# An antibody Fv against the cysteine protease Prp

The target was the ribosomal processing cysteine protease Prp from Enterococcus: MIKATFKKNDDYFSSITMNGHAQFSEKGTDIVCAGVSALFITIINELSGEVGVTNSENGQTISFEPTRKNAILLTTLLHGLESIEMQYPENVCVEVIE

The starting antibody Fv: VH: DVQLQESGPSLVKPSQTLSLTCSVTGDSITSTLWSWIRKFPGNRLEYMGFVGYRGLAQYNPSLKSRISITRDTSKNQYYLDLNSVTTEDTATYYCANIFYDYWGQGTLVTVSA VL: DIVLTQSPATLSVTPGNSVSLSCRASQSVGNILHWYQQKSHESPRLLIKYASESMSGIPSRFSGSGSGTDFTLSINSVETEDFGMYFCQQRYQLPYTFGGGTKLEIK

Predicted structure:
């Protein structure tokens, strides 16, 4: 399962953590992993300002400045991942924590 | 901590709309996806659909355009509307989360003239 | 739709004996197959997720096995509290489907 965790401070997302694998296909053609990765990479590459990357046993955490552009990008990422989860609830889990 | 409770009428006449409410406590309905399931007299279980983020829903194709699942985040409730019912819609109706580890107690709805 | 066929439809057992319940899928569901118990006048209870993972608080006498199309729920040394209906469910693809159930009853 891919788990995406958005950390919200006050009214802005401050980080996203990505962990796990979708396990949709045994033969390495995992359309769920591919869709999540394409969306994630596209959005992360558009972030403005200072961007931090931290790797841990809990996955990869991307931290970023709370700019208006970054807020729109993260809301877009959240809604895109939620749309994938609605099609594949057993393979993708999206969470917002504060 | 999460609890679900079905409510609504126990008797509905044929051709009417069956309307049920699921009240959720211990979690916000915005946090995940929420399902309706029914059990017919003969112990057959049927997945009906779920409502999720931004009020978007997925439905079992077997129910086609008869079904609507909606939510009200201010009341922490979600709803089932099943149109044009027949006696074949007599069942116990359950609400549950998307992983089916939390269920309501169920409510029997009888469709009879 | 993925059809789940449970057998037998009814299983009569003396407490203390062991039983196995079968669930067969019309196509592969990988390991995304779950088992539920439903006693009279109660809601379904999730026992086993992902074919073999026991839920917290489930007695160790319950175990699940299988993958793909053939799945088994085993109950070692059945107790009187175990009688009721048992259902399998696939959540591999929408629409989610349930098996027809196995009734476990006292012999």
């Amino acid at each position: 399962m891919i788990k995406a965790t958005f950390k919200k401070n006050d009214d802005y997302f401050s980080s996203i953590t990505m962990n796990g694998h979708a396990q949709f296909s045994e033969k390495g053609t995992d359309i769920v992993c591919a869709g999540v990765s394409a969306l994630f990479i596209t959005i992360i590459n558009e972030l403005s300002g200072e961007v931090g990357v931290t790797n841990s046993e809990n996955g990869q955490t991307i931290s970023f400045e709370p700019t208006r552009k970054n807020a729109i990008l993260l809301t877009t990422l959240l809604h895109g991942l939620e749309s994938i989860e609605m099609q594949y609830p057993e393979n993708v889990c999206v969470e917002v924590i504060e | 901590d999460v609890q679900l409770q079905e409510s609504g009428p126990s008797l509905v006449k044929p051709s009417q709309t069956l309307s049920l409410t699921c009240s959720v406590t211990g979690d916000s309905i915005t946090s995940t996806l929420w399902s309706w399931i029914r059990k017919f007299p003969g112990n057959r279980l049927e997945y009906m659909g779920f409502v999720g983020y931004r009020g978007l829903a997925q439905y079992n194709p077997s129910l086609k355009s008869r079904i609507s699942i909606t939510r009200d985040t201010s009341k922490n409730q979600y709803y089932l509307d099943l149109n044009s019912v027949t006696t074949e819609d007599t069942a116990t109706y359950y609400c549950a989360n998307i992983f089916y580890d939390y269920w309501g107690q169920g409510t029997l709805v009888t469709v009879s003239a | 739709d993925i059809v789940l066929t449970q057998s037998p439809a009814t299983l009569s057992v003396t407490p203390g004996n062991s039983v196995s319940l079968s669930c067969r899928a019309s196509q592969s569901v990988g390991n995304i197959l779950h088992w539920y118990q439903q006693k009279s006048h109660e809601s379904p209870r999730l026992l086993i997720k992902y074919a073999s993972e026991s839920m917290s608080g489930i007695p160790s006498r319950f175990s699940g096995s299988g993958s793909g199309t053939d799945f088994t729920l085993s109950i070692n040394s059945v107790e009187t509290e175990d009688f009721g209906m048992y259902f399998c469910q696939q959540r591999y693809q929408l629409p989610y489907t349930f098996g027809g159930g196995t009734k476990l009853e006292i012999k």

The starting site centred on a target helix bearing His79, Glu82, Glu85 and Met86, followed by a loop with Pro89 and Glu90. The heavy chain covered the helix and Pro89, while the light chain gathered around Glu90. Numbering is sequential along each chain.

All structures and binding changes here were computed by a prediction model, not measured in the lab. Each round modified, and was compared with, the best design so far, called the reference.

## Round 1

Four heavy-chain substitutions came together: Phe50Ile, Tyr53Gln, Arg54Thr and Ala57Tyr. Phe50 had packed on target Met86, which Ala57 grazed. Tyr53 had lain against Glu82, Glu85 and Met86, hydrogen-bonding to Glu85, and Arg54 had touched His79 and formed a salt bridge with Glu82.

The variant scored far below the reference and could not be placed reliably. Removing two aromatic rings around Met86 may have contributed, but no single change can be blamed.

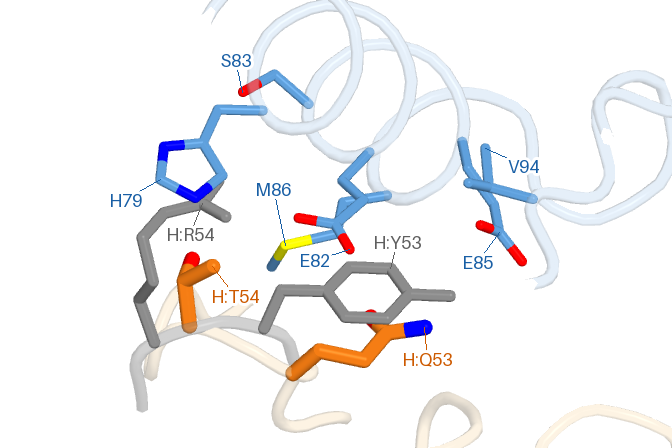
Heavy-chain Tyr53Gln and Arg54Thr on the earlier pose near target Glu82, Glu85 and Met86, with old side chains gray, new ones orange and target residues blue. Throughout, dashed lines are the polar contacts of just the one model drawn; the text goes by what most predictions agree on, which may be fewer bonds.

## Round 2

Heavy-chain Gln58Asn shortened an amide side chain that brushed target Met86 and Gln87. It ranked about level with the reference, which was kept. Asparagine brushed the same residues, suggesting that length mattered little here, although heavy-chain Tyr53 lost its packing on Met86.

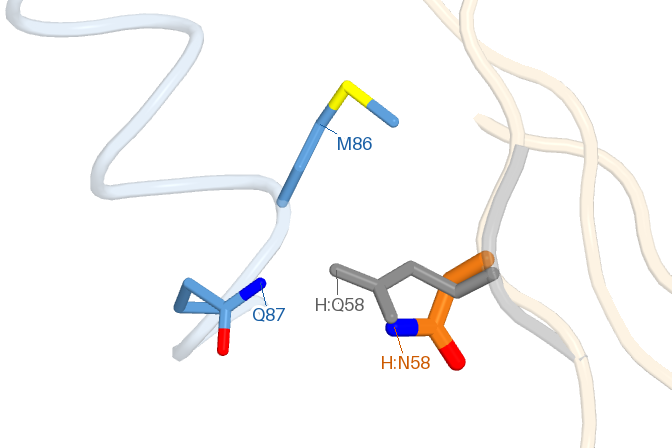
Heavy-chain Gln58Asn beside target Met86 and Gln87.

## Round 3

Heavy-chain Leu33Asp replaced a leucine resting on target Met86 and Pro89. It was predicted to impair binding severely, and no dependable complex emerged. Burying a carboxylate against two nonpolar side chains, close to target Glu85, was probably costly.

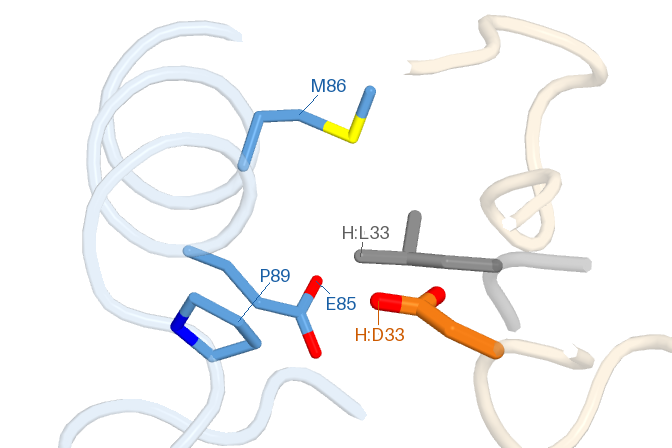
Heavy-chain Leu33Asp with target Glu85, Met86 and Pro89.

## Round 4

Heavy-chain Tyr53Leu and Arg54Phe were combined with light-chain Leu94Asn and Tyr96Arg. The heavy-chain pair had held the target helix at Glu82 and Glu85, while Leu94 had skimmed Met86 and Gln87, and Tyr96 had skimmed Pro89.

This was a much poorer predicted binder, with an uncertain pose. Two purely nonpolar side chains may have suited the glutamates badly, though the light-chain changes could also have been responsible.

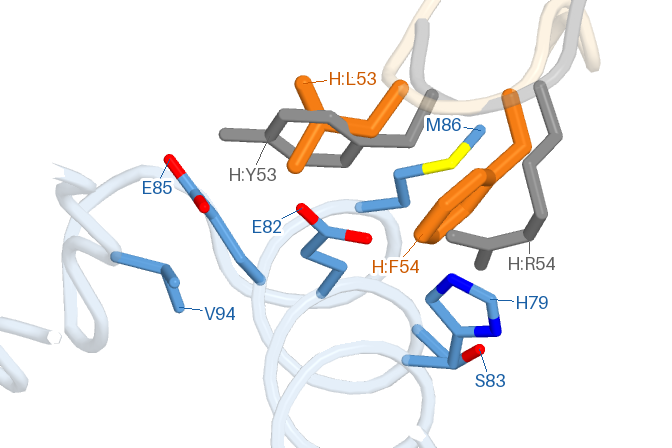
Heavy-chain Tyr53Leu and Arg54Phe on the earlier pose near target His79, Glu82 and Glu85.

## Round 5

This round joined heavy-chain Gly52Phe, Tyr53Arg and Phe99Lys with light-chain Arg91Tyr. Gly52 had sat at the edge of target Met86, Tyr53 on the helix, and Phe99 against Met1 and Glu90. Arg91 had formed a salt bridge with Glu90.

The design ranked far worse, and its position was unresolved. Crowding at position 52 and the loss of that ion pair are both plausible causes.

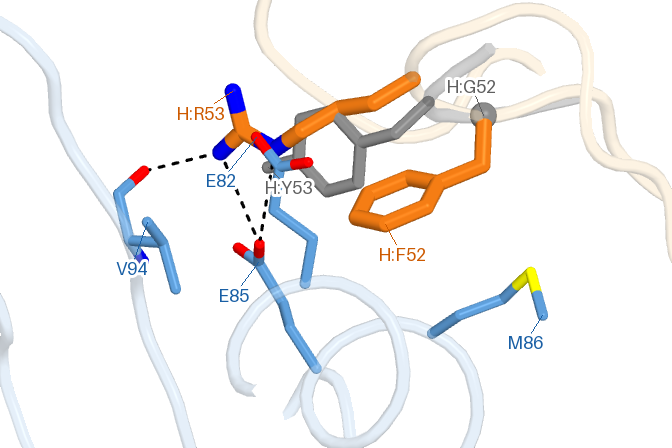
Heavy-chain Tyr53Arg and Gly52Phe near target Glu82, Glu85 and Met86.

## Round 6

Heavy-chain Phe50Glu and Phe99Leu accompanied light-chain Ile32Asn and Leu94Asn. Phe50 had covered target Met86, Phe99 had met Met1 and Glu90, Ile32 had packed on Glu90, and Leu94 had lightly touched Met86 and Gln87.

The result was greatly inferior by the score, with no trustworthy pose. An acid facing Met86 would echo round 3, but its effect was not isolated.

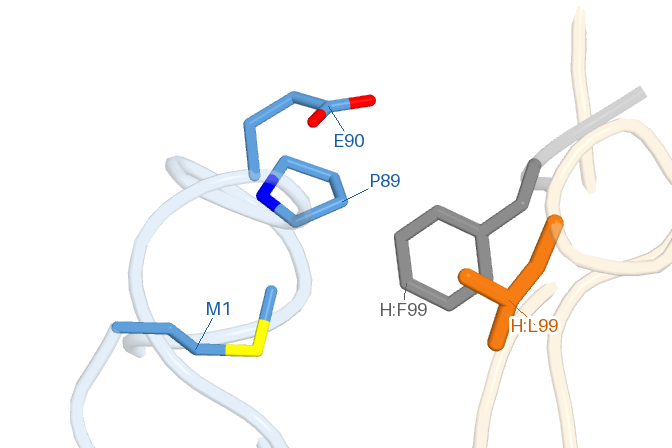
Heavy-chain Phe99Leu on the earlier pose near target Met1, Pro89 and Glu90.

## Round 7

Heavy-chain Arg54His exchanged the arginine that touched target His79 and paired with Glu82. The variant scored below the reference and yielded no reliable contacts. A rigid ring may have fitted awkwardly against this part of the helix.

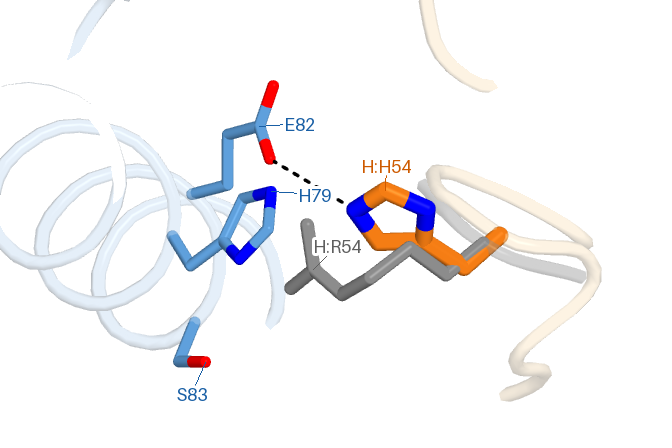
Heavy-chain Arg54His beside target His79, Glu82 and Ser83.

## Round 8

Heavy-chain Leu33Val, Phe50Glu and Phe99Trp came with light-chain Tyr50Arg. Leu33 and Phe50 had shared target Met86, with Leu33 also reaching Pro89. Phe99 had packed on Met1 and Glu90, and Tyr50 had hydrogen-bonded to Glu90.

The set was predicted to impair binding greatly, leaving the pose in doubt. Thinner nonpolar cover over Met86 is one possible explanation among several.

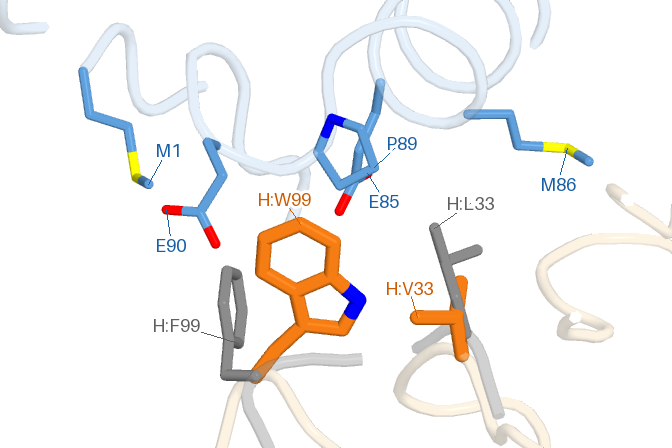
Heavy-chain Phe99Trp and Leu33Val on the earlier pose near target Met1, Met86, Pro89 and Glu90.

## Round 9

Heavy-chain Arg54Ser put a small hydroxyl side chain in place of the arginine at target His79 and Glu82. It ranked better and became the reference.

Ser54 hydrogen-bonded to Glu82 through both backbone and side chain. Elsewhere in the heavy chain, Tyr53 gave up its packing on Glu82 and its contacts with Glu85, Leu33 gained Glu85, and Thr30 made two hydrogen bonds to the backbone of target Val96, in a strand. The small residue probably let the antibody settle differently, outweighing the lost salt bridge.

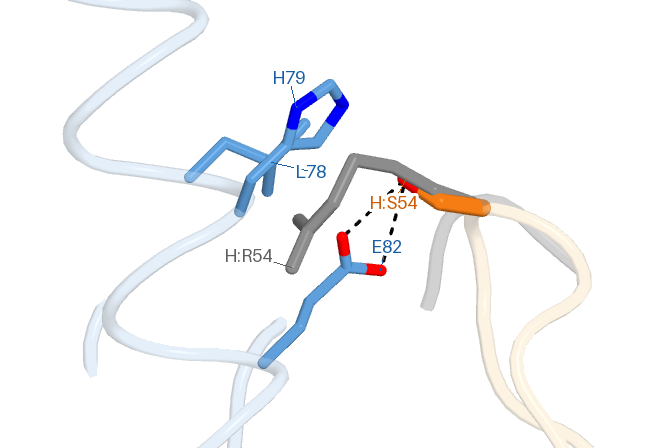
Heavy-chain Arg54Ser near target Leu78, His79 and Glu82, with the old binder laid onto the new pose.

## Round 10

Heavy-chain Asp101Glu lengthened an acid that had no persistent target contact. Predicted binding was essentially unchanged, and the reference stayed. Glutamate also remained clear of the target, which likely explains the indifference.

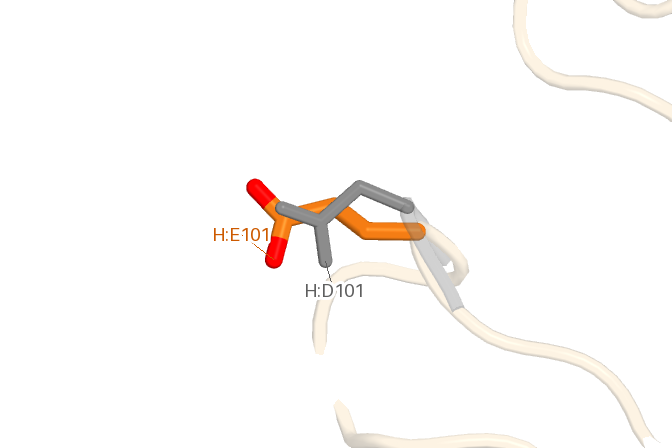
Heavy-chain Asp101Glu, with no target residue close enough to draw.

## Round 11

Heavy-chain Ser54Met and Gln58Asn were paired with light-chain Tyr92Leu and Tyr96Phe. Ser54 had bonded to target Glu82, and Gln58 by now to the backbone of Met86. Tyr92 had no lasting contact, and Tyr96 grazed Pro89 and Glu90.

The variant scored far lower and lacked a credible pose. Methionine could not supply serine's hydroxyl bond, a possible but unisolated cause.

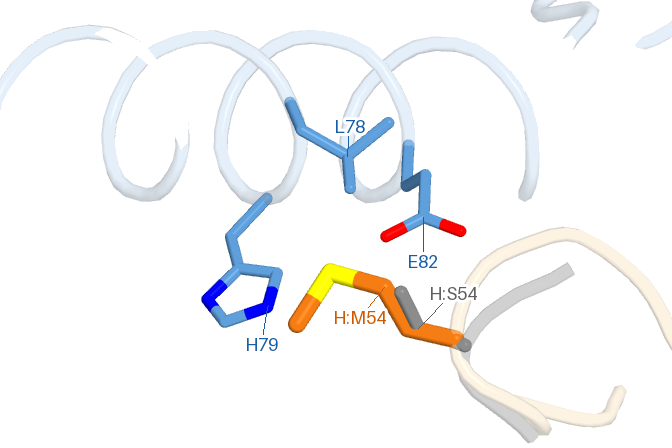
Heavy-chain Ser54Met on the earlier pose near target Leu78, His79 and Glu82.

## Round 12

Heavy-chain Leu56Tyr enlarged a residue packed against target Glu82 and Met86. It gave a far poorer predicted binder that could not be positioned with confidence. The ring may have been the wrong shape for the space beside the helix.

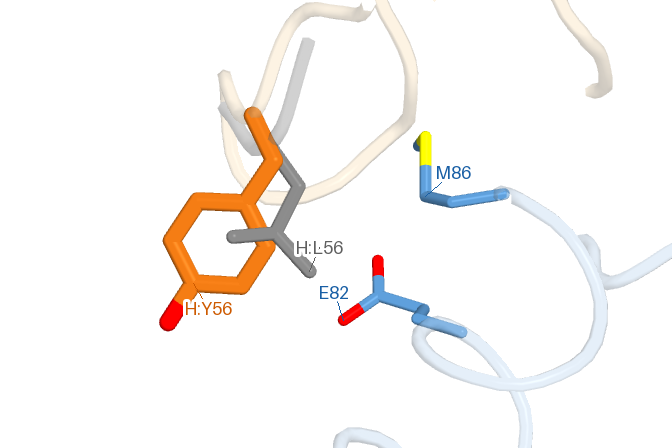
Heavy-chain Leu56Tyr beside target Glu82 and Met86.

## Round 13

Heavy-chain Thr32Ile altered a CDR-H1 residue with no steady hold on the target. It ranked far worse. Isoleucine made no contact either, but heavy-chain Thr30 lost both hydrogen bonds to target Val96. In this setting, the substitution may have disturbed the loop without offering anything in return.

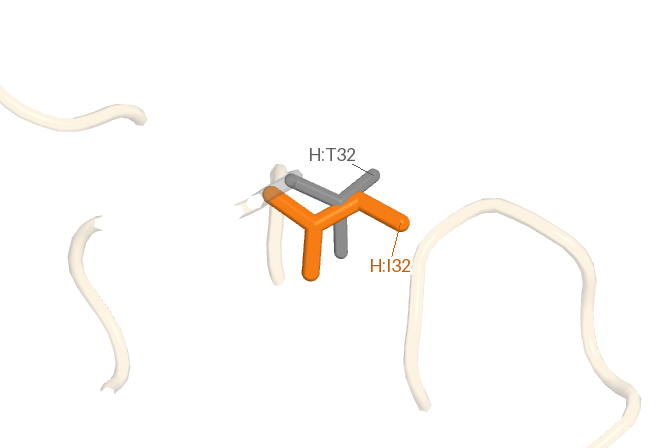
Heavy-chain Thr32Ile, with no target residue within drawing range.

## Round 14

Light-chain Ile32Thr changed a residue that no longer touched the target consistently. The design scored about the same and was not carried forward. Threonine likewise stayed out of contact, so the added polarity probably mattered little.

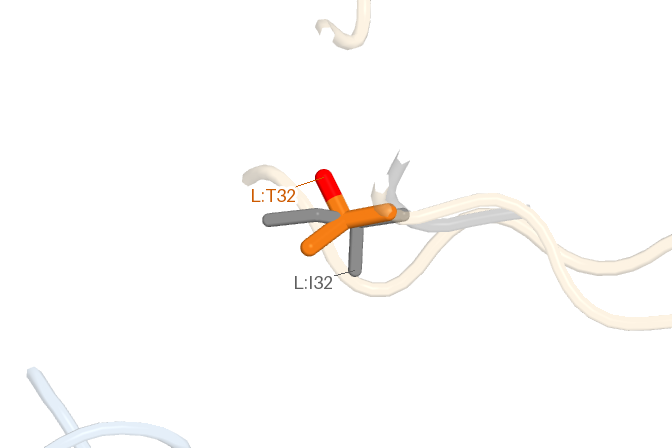
Light-chain Ile32Thr, with no target residue near enough to show.

## Round 15

Heavy-chain Ser31Asn replaced a serine packed on target Glu95. The variant was far inferior by the score, and its placement was unreliable. The larger amide may have obstructed the close approach of CDR-H1 to the target strand.

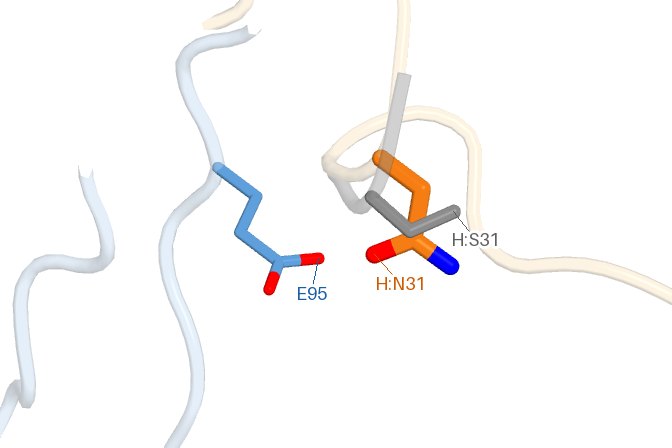
Heavy-chain Ser31Asn beside target Glu95.

## Round 16

Heavy-chain Thr32Ile and Ile98Lys were combined with light-chain Ile32Thr and Tyr96Gly. Neither residue 32 had a steady contact. Ile98 had packed on target Pro89, and Tyr96 had brushed Pro89 and Glu90.

The combination was predicted to improve binding greatly, and all four substitutions entered the reference.

Heavy-chain Lys98 formed a salt bridge with target Glu85, hydrogen-bonded to the backbone of Pro89 and Val92, and packed on Pro89 and Cys93. Heavy-chain Ile32 packed on Glu95. The backbone bond to Val96 passed from heavy-chain Thr30 to Ser31, while Thr30 settled on Glu95 and Ile97. Light-chain Thr32 touched Glu90, and Gly96 made no lasting contact.

Lysine's amine plausibly suited this cluster of acid and carbonyl groups, but neither Ile98Lys nor Tyr96Gly was tested alone. Thr32Ile had scored far lower by itself, so its effect apparently depended on context.

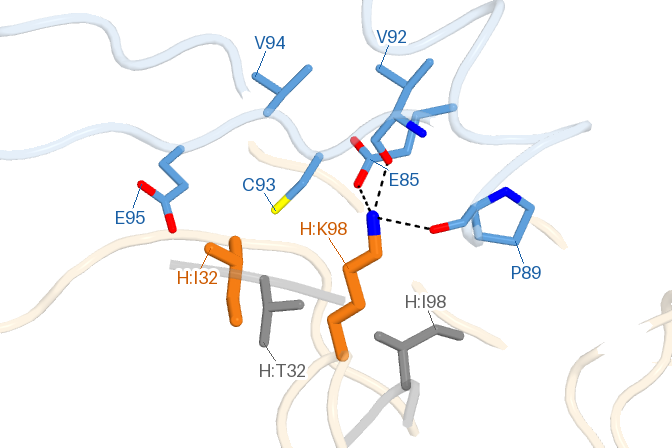
Heavy-chain Ile98Lys and Thr32Ile with target Glu85, Pro89, Val92, Cys93 and Glu95.

## Round 17

Heavy-chain Leu33Met, Phe50Ile and Gly55Arg came with light-chain Tyr92Asn. Leu33 had packed on target Glu85 and Met86, Phe50 on Met86 and Pro89, and Tyr92 on Lys27. Gly55 had just reached Glu82.

The design scored far below the reference. Met33 kept leucine's partners and added Glu82, but Ile50 and Arg55 held nothing steadily, and Asn92 only grazed Glu90. Heavy-chain Thr30 left Glu95 and Ile97, and Leu56 left Glu82. New hydrogen bonds, from heavy-chain Lys98 to the Val94 backbone and light-chain His34 to Glu90, did not compensate. The lost aromatic packing may have mattered.

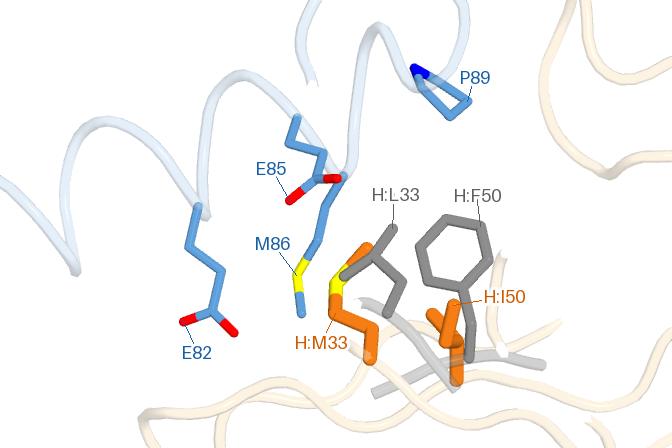
Heavy-chain Leu33Met and Phe50Ile near target Glu82, Glu85, Met86 and Pro89.

## Round 18

Heavy-chain Leu56Met replaced a leucine that now lay across target His79, Glu82, Ser83 and Met86. It ranked far worse. Methionine touched the same residues, and only heavy-chain Thr30's packing on Glu95 disappeared, so the contacts do not explain so large a drop. Leucine's branched, less flexible shape may have fitted better.

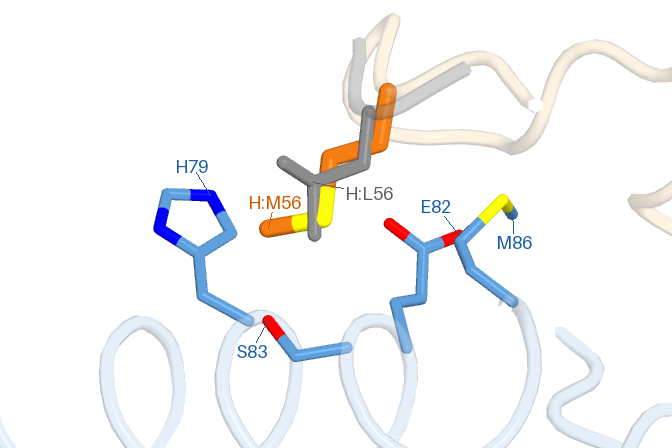
Heavy-chain Leu56Met against target His79, Glu82, Ser83 and Met86.

## What the predictions favor

The best design came from round 16: VH: DVQLQESGPSLVKPSQTLSLTCSVTGDSITSILWSWIRKFPGNRLEYMGFVGYSGLAQYNPSLKSRISITRDTSKNQYYLDLNSVTTEDTATYYCANKFYDYWGQGTLVTVSA VL: DIVLTQSPATLSVTPGNSVSLSCRASQSVGNTLHWYQQKSHESPRLLIKYASESMSGIPSRFSGSGSGTDFTLSINSVETEDFGMYFCQQRYQLPGTFGGGTKLEIK

It carried heavy-chain Thr32Ile, Arg54Ser and Ile98Lys with light-chain Ile32Thr and Tyr96Gly. It ranked far better than the start, with a confidently predicted interface.

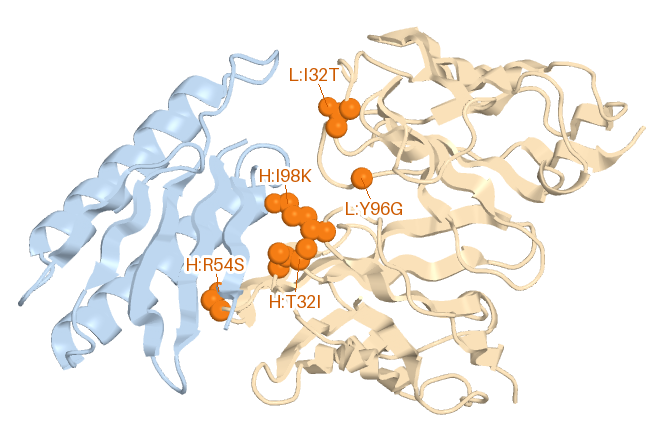
The final complex, with the target pale blue, the binder pale orange and side chains differing from the start as orange spheres.

On the target helix, the predictions favored nonpolar cover for Met86 from heavy-chain Leu33, Phe50 and Leu56, and a small hydrogen-bonding serine at heavy-chain 54 facing Glu82. Heavy-chain Tyr53 packed on Leu78 and Val96 and hydrogen-bonded to Lys8.

Along the target strand, they favored a close CDR-H1, with Ser31 bonded to the Val96 backbone and Thr30 and Ile32 against Glu95. Between helix and strand, the best design placed heavy-chain Lys98 at Glu85 and nearby carbonyls, with Phe99 on Met1 and Cys93. Light-chain Arg91 and Tyr50 gave target Glu90 a positive charge and a hydrogen bond.

In the heavy chain, the predictions argued against an acid at 33 and probably at 50, histidine at 54, asparagine at 31, tyrosine or methionine at 56, and isoleucine at 32 without its accompanying substitutions.